# Reshaping a nanobody's interface with a HIRAN domain-containing protein

The surface this nanobody covers on its target, a HIRAN domain-containing protein, has three main parts: an N-terminal strand, a neighbouring helix and the C-terminal tail. All effects on binding described here are computed rather than measured, as are the structures.

Target sequence: MEVEIFGPGLFAVQVVGESRRQGVLAAAAARGGEVSAVLRPEDDNPHDPNAVRVEIEGQLCGYLPRDTARLYRGNLAAAGDARLVVRCRARIAGGFLRPDGARAYYGLKLDLPPMVEE

Starting nanobody: QVQLQESGGGLVQPGSSLRLSCAASGFTFSDYTMHWVRQAPGKGPEWVSSISSDSSTINYATSVKGRFSISRDNPSKTLYLQMNSLRPEDSAVYYCARETSPKPNPNWPILDYRGQGTQVTVSS

Modelled complex:
């Protein structure tokens, strides 16, 4: 079951691993830069049992950072069930040309409630 | 099964008022915190307001505070949103939504069901 969660509108949570998923992020930026992101627990991740996939329109865009994923799972467990698939607001960042002509990678920021140690 | 049915939307001029209703069924309405969420074309959904099961805790998004009033009538299983002094930027589909647990977490409200929405259009 997919559920919704709303943050304070700050879009402060950074997604990582998006350097290999630039196509989907660039397309979203062209459409106005705000999207809905789906956060899917990935319990069978061999590198991090707390891993949380971040998807846009069914496509993998990256992961929550390791420490963020641990806190996220703890807070989600306290609010209901740590395995819930959650939809939240997301905003595309970056992708501008730097003074040296290189393009900054597109990144993804999520709007989630503040996370605390549980 | 949980069902939520919004009504009361329409096309109005700026400065007008509208009252939205949400009829709930398939769960113990009086146990749940309820929310209003809106979504304008081309934008993500925006949280609007919440009301606790006994109406003792009410919250509003800054963009609507002072203009909108949330209420509920537990015997009739109905949630309301009174919208006054409407502005063009209030134009959206408005959804009522249920918080997933009868024991709310005020810091991490998770919404599990919403209705199909009612359209509000504010234009001159």
């Amino acid at each position: 079951m997919e559920v919704e969660i709303f943050g304070p509108g700050l879009f402060a949570v950074q997604v990582v691993g998006e350097s290999r998923r630039q196509g989907v992020l660039a397309a979203a930026a062209a459409r106005g830069g705000e999207v809905s992101a789906v956060l899917r627990p990935e319990d069978d991740n061999p590198h991090d049992p707390n891993a949380v996939r971040v998807e846009i329109e069914g496509q993998l865009c990256g992961y929550l950072p390791r420490d963020t994923a641990r806190l996220y799972r703890g807070n989600l467990a306290a609010a209901g069930d740590a395995r819930l698939v959650v939809r939240c607001r997301a905003r595309i960042a970056g992708g501008f040309l730097r003074p040296d002509g290189a393009r900054a990678y597109y990144g993804l920021k999520l709007d989630l409630p503040p996370m605390v140690e549980e | 099964q949980v069902q939520l049915q919004e009504s009361g939307g329409g096309l109005v001029q700026p400065g007008s008022s509208l009252r939205l209703s949400c009829a709930a069924s398939g769960f113990t309405f009086s146990d749940y915190t309820m929310h209003w969420v809106r979504q304008a074309p081309g934008k993500g959904p925006e949280w609007v307001s919440s009301i606790s099961s006994d109406s003792s805790t009410i919250n509003y998004a800054t963009s609507v505070k002072g203009r909108f009033s949330i209420s509920r009538d537990n015997p009739s299983k109905t949630l309301y949103l009174q919208m006054n002094s409407l502005r063009p930027e209030d134009s959206a589909v408005y959804y009522c939504a249920r918080e997933t647990s009868p024991k709310p977490n005020p810091n991490w409200p998770i919404l599990d069901y919403r209705g199909q929405g009612t359209q509000v259009t504010v234009s001159s």

Residues are numbered sequentially along each chain, without an antibody numbering scheme. At the start, the binder's framework residues V37, P45 and W47 gather around target F6, and its R114 forms a salt bridge with target E4. Most other contacts come from the binder's CDR3 loop, where every replacement below lies. Each mutant is built from, and compared with, the best design so far, called the incumbent.

## Along the helix and the N-terminal strand

S101R, compared with the incumbent, is predicted to roughly preserve affinity. The serine has no stable target contact, and the much longer arginine only grazes target A79, apparently finding no use for its charge. The starting design stays.

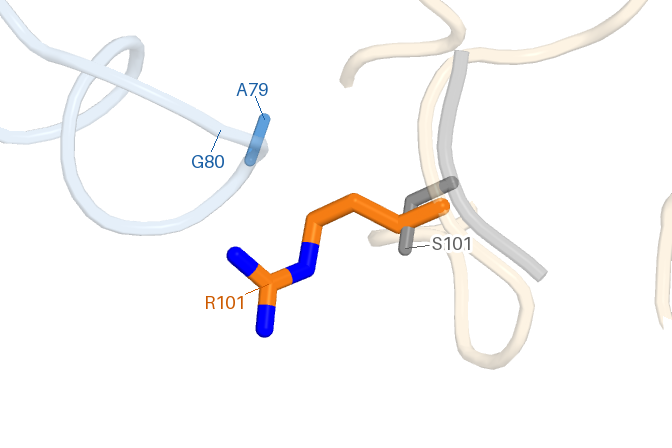
S101R near target A79 and G80, with the old side chain in gray, the new one in orange and target residues in blue. The close-ups each come from a single predicted structure, whose polar contacts are dashed; some don't hold up in repeat predictions, and the text doesn't count them.

The predicted affinity conferred by W108Y trails the incumbent's by a wide margin. The tryptophan lies among target I5, Y72, N75, L76, P113 and M115 and hydrogen-bonds to the backbone of target P114, joining strand, helix and tail. With tyrosine, the binder cannot be placed reliably. A single ring may be too small to span this site, and W108 stays.

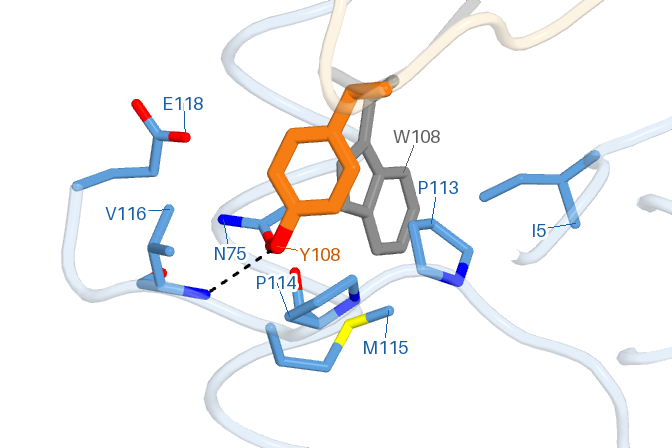
W108Y among target I5, N75, P113, P114 and M115.

The mutant combining N105Y, P109I and L111V is expected to bind more avidly than the incumbent. Where N105 rests on target A79, Y105 hydrogen-bonds to target N75 and E118 and lies against N75 and V116. P109 only brushes target E4 and I5, whereas I109 contacts target F6 and pairs with its backbone, plausibly using the amide hydrogen that proline lacks.

V111 keeps the leucine's backbone hydrogen bond with target E4 and its contact with F6. Elsewhere, binder W108 loses target L76, and binder I110 loses target A79. This comparison cannot apportion credit among the three replacements, and all are carried forward.

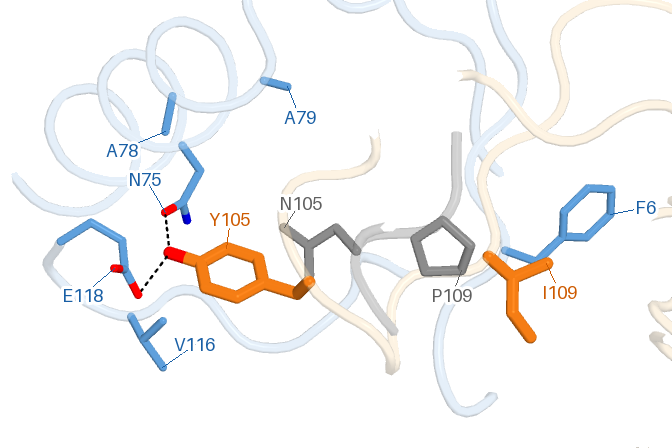
N105Y and P109I with target F6, N75, A79, V116 and E118.

## The strand pairing and the pocket beside it

In the model, I110F looks like a worse binder than the incumbent. Isoleucine sits against target V3 and I5. Phenylalanine keeps both and reaches target L84, but binder W108 loses its contact with target M115. The larger ring may gain its extra contact by disturbing the packing nearby, and I110 is retained.

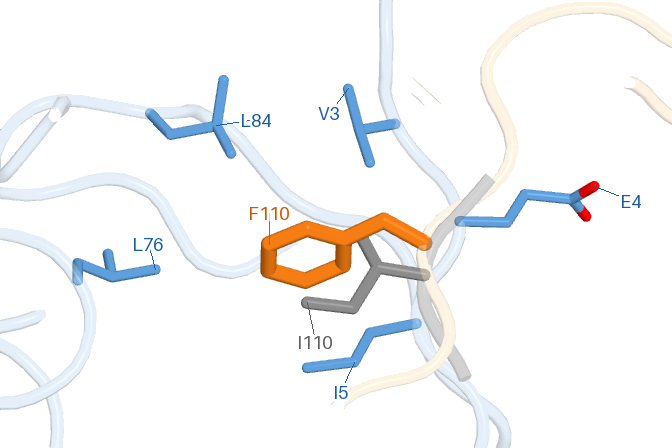
I110F beside target V3, I5, L76 and L84.

With V111K, the binder is predicted to hold the target far less tightly. Valine pairs with the backbone of target E4 and leans on F6, while the lysine mutant yields no dependable bound structure. A long, charged side chain probably suits this spot beside an aromatic ring poorly, even with an acidic residue close by. Valine stays.

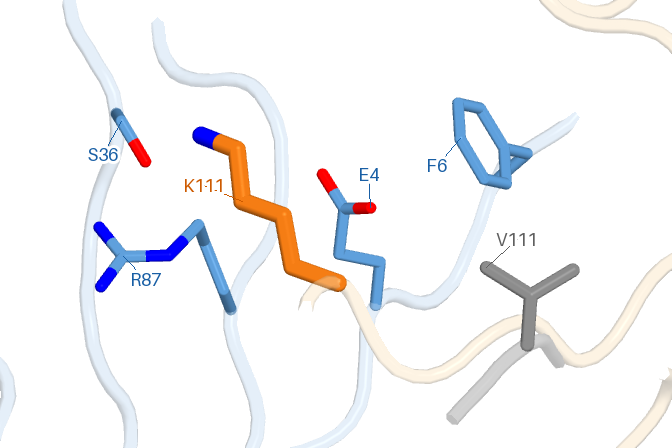
V111K laid onto the incumbent's pose, with target E4, F6, S36 and R87.

V111I, compared with the incumbent, is predicted to reduce affinity. Isoleucine preserves the backbone bond to target E4 and the contact with F6, yet binder W108 again parts from target M115. Even one added carbon may be enough to nudge the loop, and the replacement is dropped.

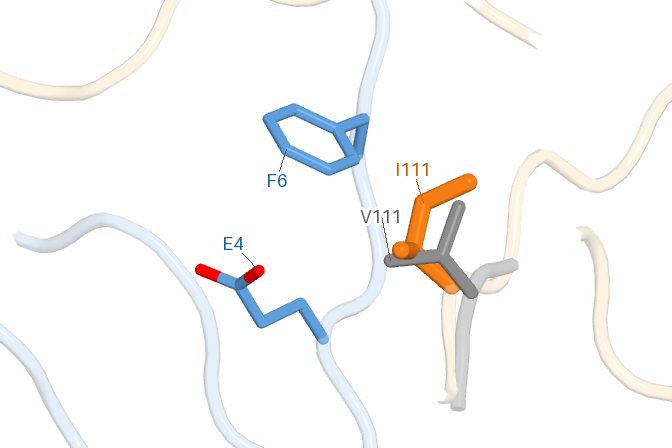
V111I against target E4 and F6.

The computed affinity with W108V falls far below the incumbent's. The tryptophan touches target I5, N75, P113 and M115 and bonds to the P114 backbone; the valine mutant has no trustworthy placement. Valine offers neither a broad ring nor a side-chain hydrogen-bond donor, which suggests that hydrophobicity alone is insufficient here. W108 remains.

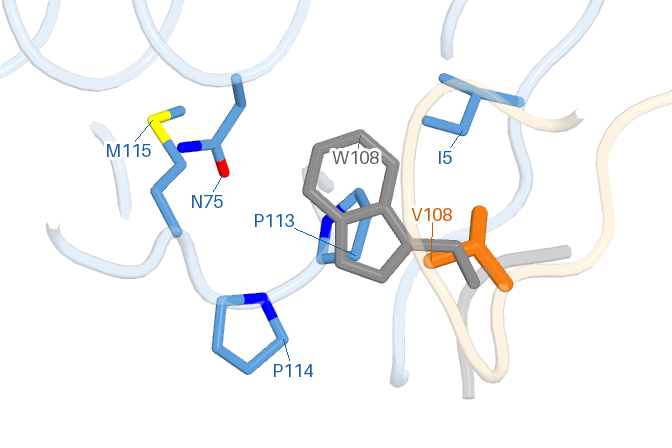
W108V amid target I5, N75, P113, P114 and M115.

The V111L mutant, which restores the original residue, is expected to bind less avidly than the incumbent. Leucine makes the same contacts with target E4 and F6. Binder P45 gains a backbone hydrogen bond to target R89, but binder Y105 loses its bond to target N75, and W108 loses target M115. This reversal isolates one member of the earlier triple, showing that valine contributes in this background, and it is kept.

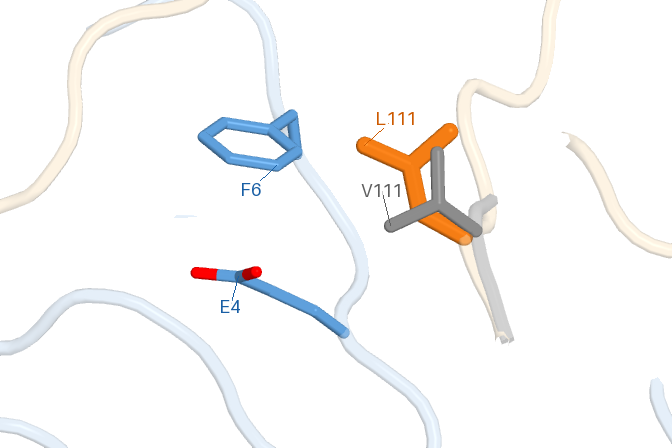
V111L next to target E4 and F6.

As modelled, V111Y looks like a much worse binder than the incumbent. Valine's contacts with target E4 and F6 give way to a complex with no reliable arrangement. A bulky ring is probably hard to accommodate where the two backbones run so close, and the incumbent stands.

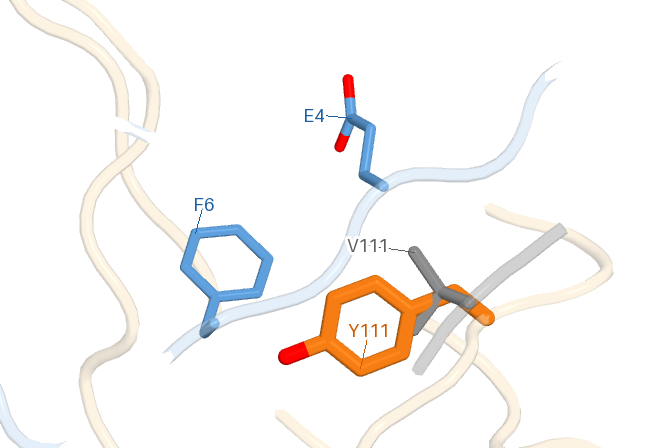
V111Y with target E4 and F6.

With Y113M, the binder is predicted to attach less tightly. Both side chains rest on target M1, so the contacts do not explain the loss. A flat, rigid ring may be a better platform for the target's flexible methionine than a second methionine is. Binder Y113 stays.

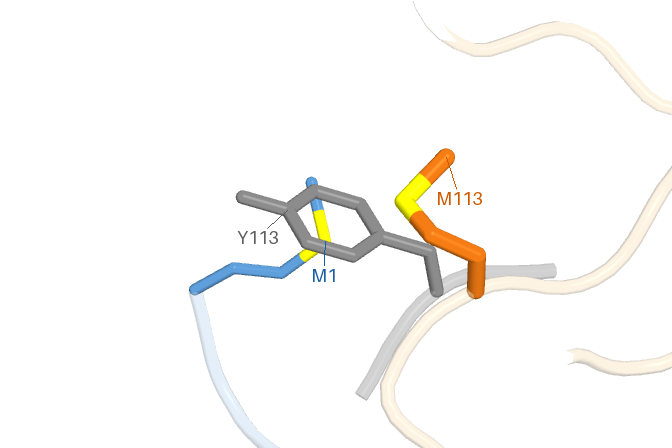
Y113M beside target M1.

I109L, compared with the incumbent, is predicted to reduce affinity sharply. Leucine retains both the backbone hydrogen bond and the packing with target F6, leaving so large a drop unexplained by contacts. One possibility is that isoleucine, which branches next to the backbone, better supports the extended shape needed for strand pairing. I109 is kept.

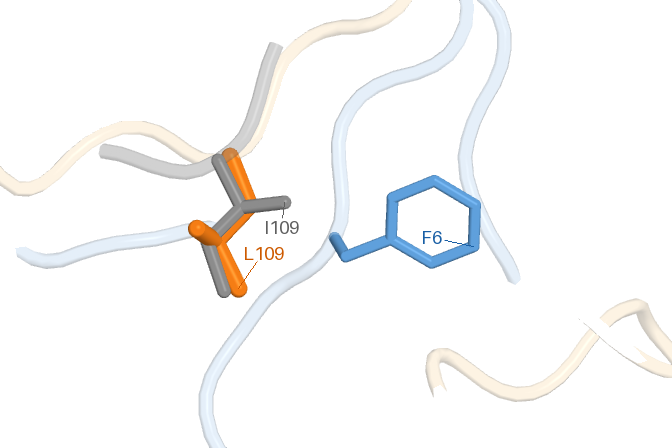
I109L against target F6.

The predicted affinity conferred by W108Y, now made in the triple mutant, trails that of the incumbent. Tyrosine still touches target I5, N75, P113 and M115, but it hydrogen-bonds to N75 instead of the P114 backbone, and the binder shifts. Binder Y105 gains target A79 while losing N75 and V116, and binder I110 gains target L84. The smaller ring seems unable to hold the loop in the same position, and tryptophan stays.

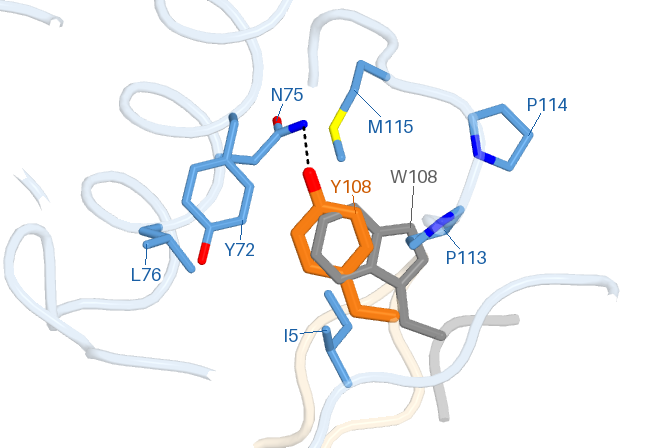
W108Y with target I5, Y72, N75, L76, P113, P114 and M115.

The V111N mutant is expected to bind less avidly than the incumbent. Asparagine keeps the backbone bond with target E4 but gives up the contact with F6. Binder P45 gains its bond to target R89, while W108 loses target M115. Since asparagine is fairly small but polar, the position seems to need a nonpolar surface as well as compactness. Valine is retained.

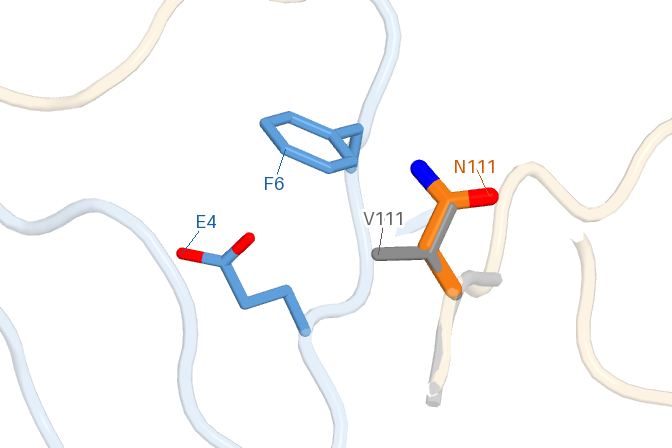
V111N near target E4 and F6.

The combination of P104W, W108L and V111Y looks, by computation, like a far worse binder than the incumbent. Beforehand, binder P104 touches target A79, W108 fills its pocket and V111 pairs with the strand; afterwards, no bound arrangement is credible. V111Y fares badly alone, as do other replacements of W108, so the effect of P104W cannot be read from this mutant. None of the three is kept.

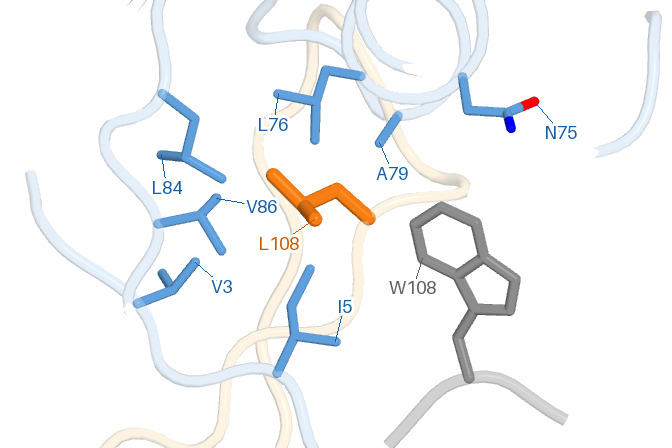
W108L laid onto the incumbent's pose, with target V3, I5, N75, L76, A79 and L84.

## The target's termini and the helix rim

With D112A, the binder is predicted to grip the target more tightly. Aspartate only skims target M1, E2 and V3, whereas alanine settles against M1. Removing a negative charge near the acidic target E2 and E4 may also help. Binder Y105 rearranges too, leaving target N75 and V116 for L76, A79 and a hydrogen bond to D81, so the benefit may not be wholly local. D112A joins the incumbent.

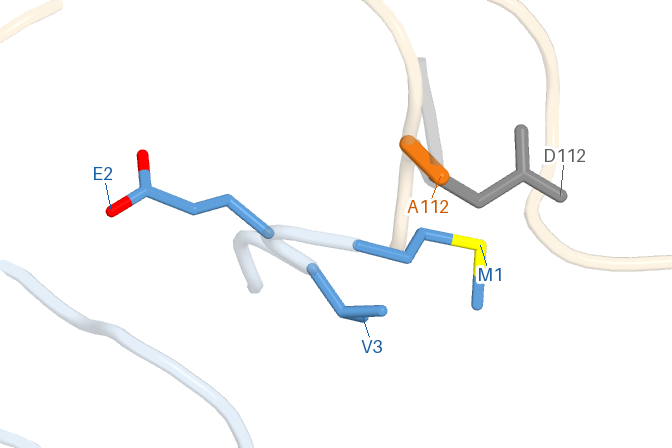
D112A beside target M1, E2 and V3.

P106K, compared with this new incumbent, is predicted to enhance affinity. Proline makes no lasting target contact, while lysine lies against V116 in the target's tail. Its long hydrocarbon stem can pack like a hydrophobic residue, and its charge plausibly suits the tail's acidic end. Next door, binder Y105 leaves target L76 and D81, recovers its packing and hydrogen bond with N75, and adds A78. P106K is carried forward.

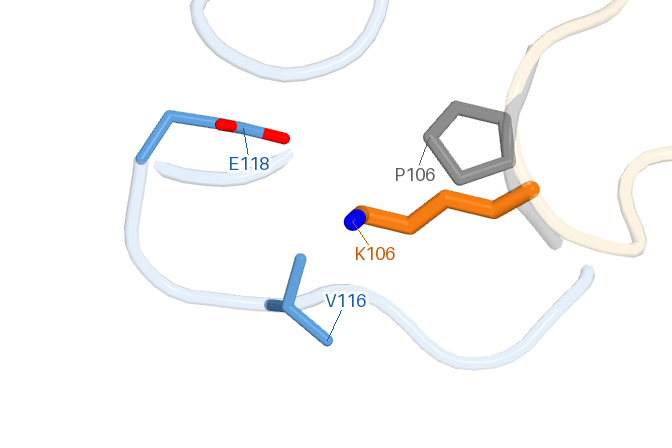
P106K with target V116 and E118.

The computed affinity conferred by T100Y exceeds the incumbent's. Threonine touches only target V3, whereas tyrosine spreads across M1, V3 and L84, probably burying more of this hydrophobic patch. Binder A112 loses target M1, but binder K106 gains a salt bridge with target E118, P45 bonds through its backbone to target R89, and V111 regains contact with target F6. T100Y is adopted.

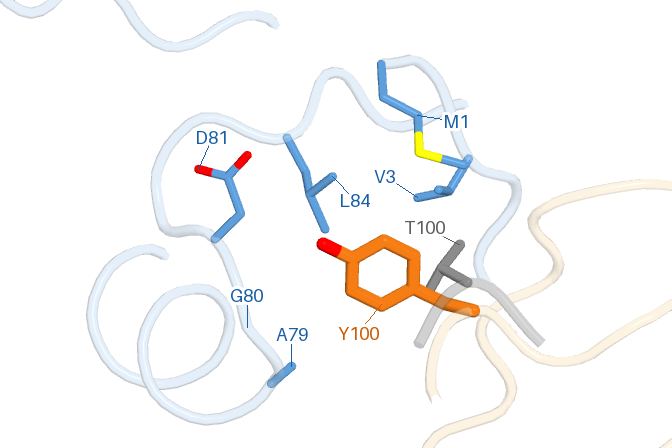
T100Y among target M1, V3, A79, D81 and L84.

The Y105T mutant is expected to bind far less avidly than the incumbent. Tyrosine hydrogen-bonds to target N75 and E118 and lies against both, as well as A78 and A79; threonine reaches only A79. Binder W108 picks up target Y72 and L76, but K106 loses target V116 and P45 loses its bond to target R89. The short side chain apparently cannot bridge helix and tail, so Y105 stays.

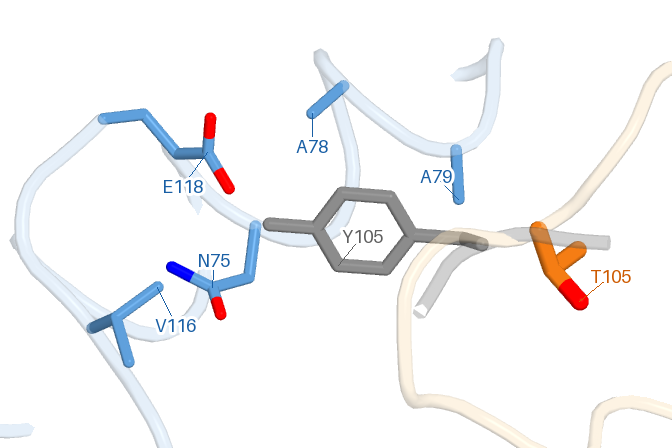
Y105T with target N75, A78, A79, V116 and E118.

## The interface as a whole

The best design carries T100Y, N105Y, P106K, P109I, L111V and D112A. It is predicted to bind far better than the starting nanobody, and its interface is modelled with confidence.

Final nanobody: QVQLQESGGGLVQPGSSLRLSCAASGFTFSDYTMHWVRQAPGKGPEWVSSISSDSSTINYATSVKGRFSISRDNPSKTLYLQMNSLRPEDSAVYYCAREYSPKPYKNWIIVAYRGQGTQVTVSS

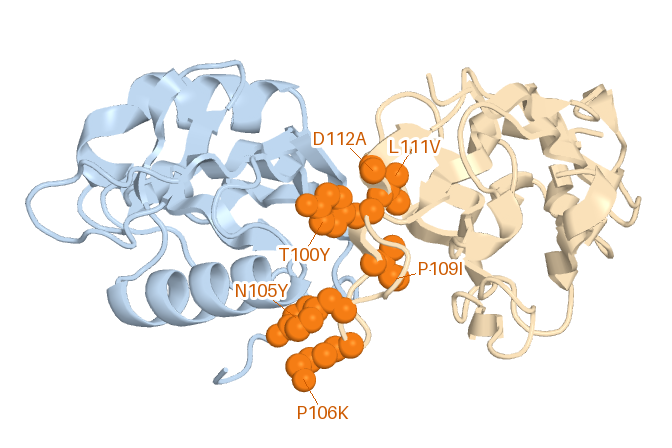
The whole final complex, with the target in pale blue, the binder in pale orange and side chains that differ from the start as orange spheres.

The predictions favor a binder that pairs with the target's N-terminal strand, bonding to the backbones of F6 and E4 through binder positions 109 and 111, while its framework surrounds F6. Side chains that branch next to the backbone do best there, provided the size fits: isoleucine at 109 and valine at 111. Between them, isoleucine is preferred to phenylalanine at 110.

Beyond the strand, the predictions favor tryptophan at binder position 108 and tyrosine at 105, both linking the target's helix to its tail, along with lysine at 106 facing the tail's acidic end. Around target M1, they favor tyrosines at binder positions 100 and 113, and a small, neutral alanine over aspartate at 112.

The changes to avoid, by these predictions, are smaller side chains at 105 or 108 and larger, polar or charged ones at 111. Replacements that look conservative also deserve caution along the strand, where even exchanging isoleucine for leucine at 109 carries a large predicted cost.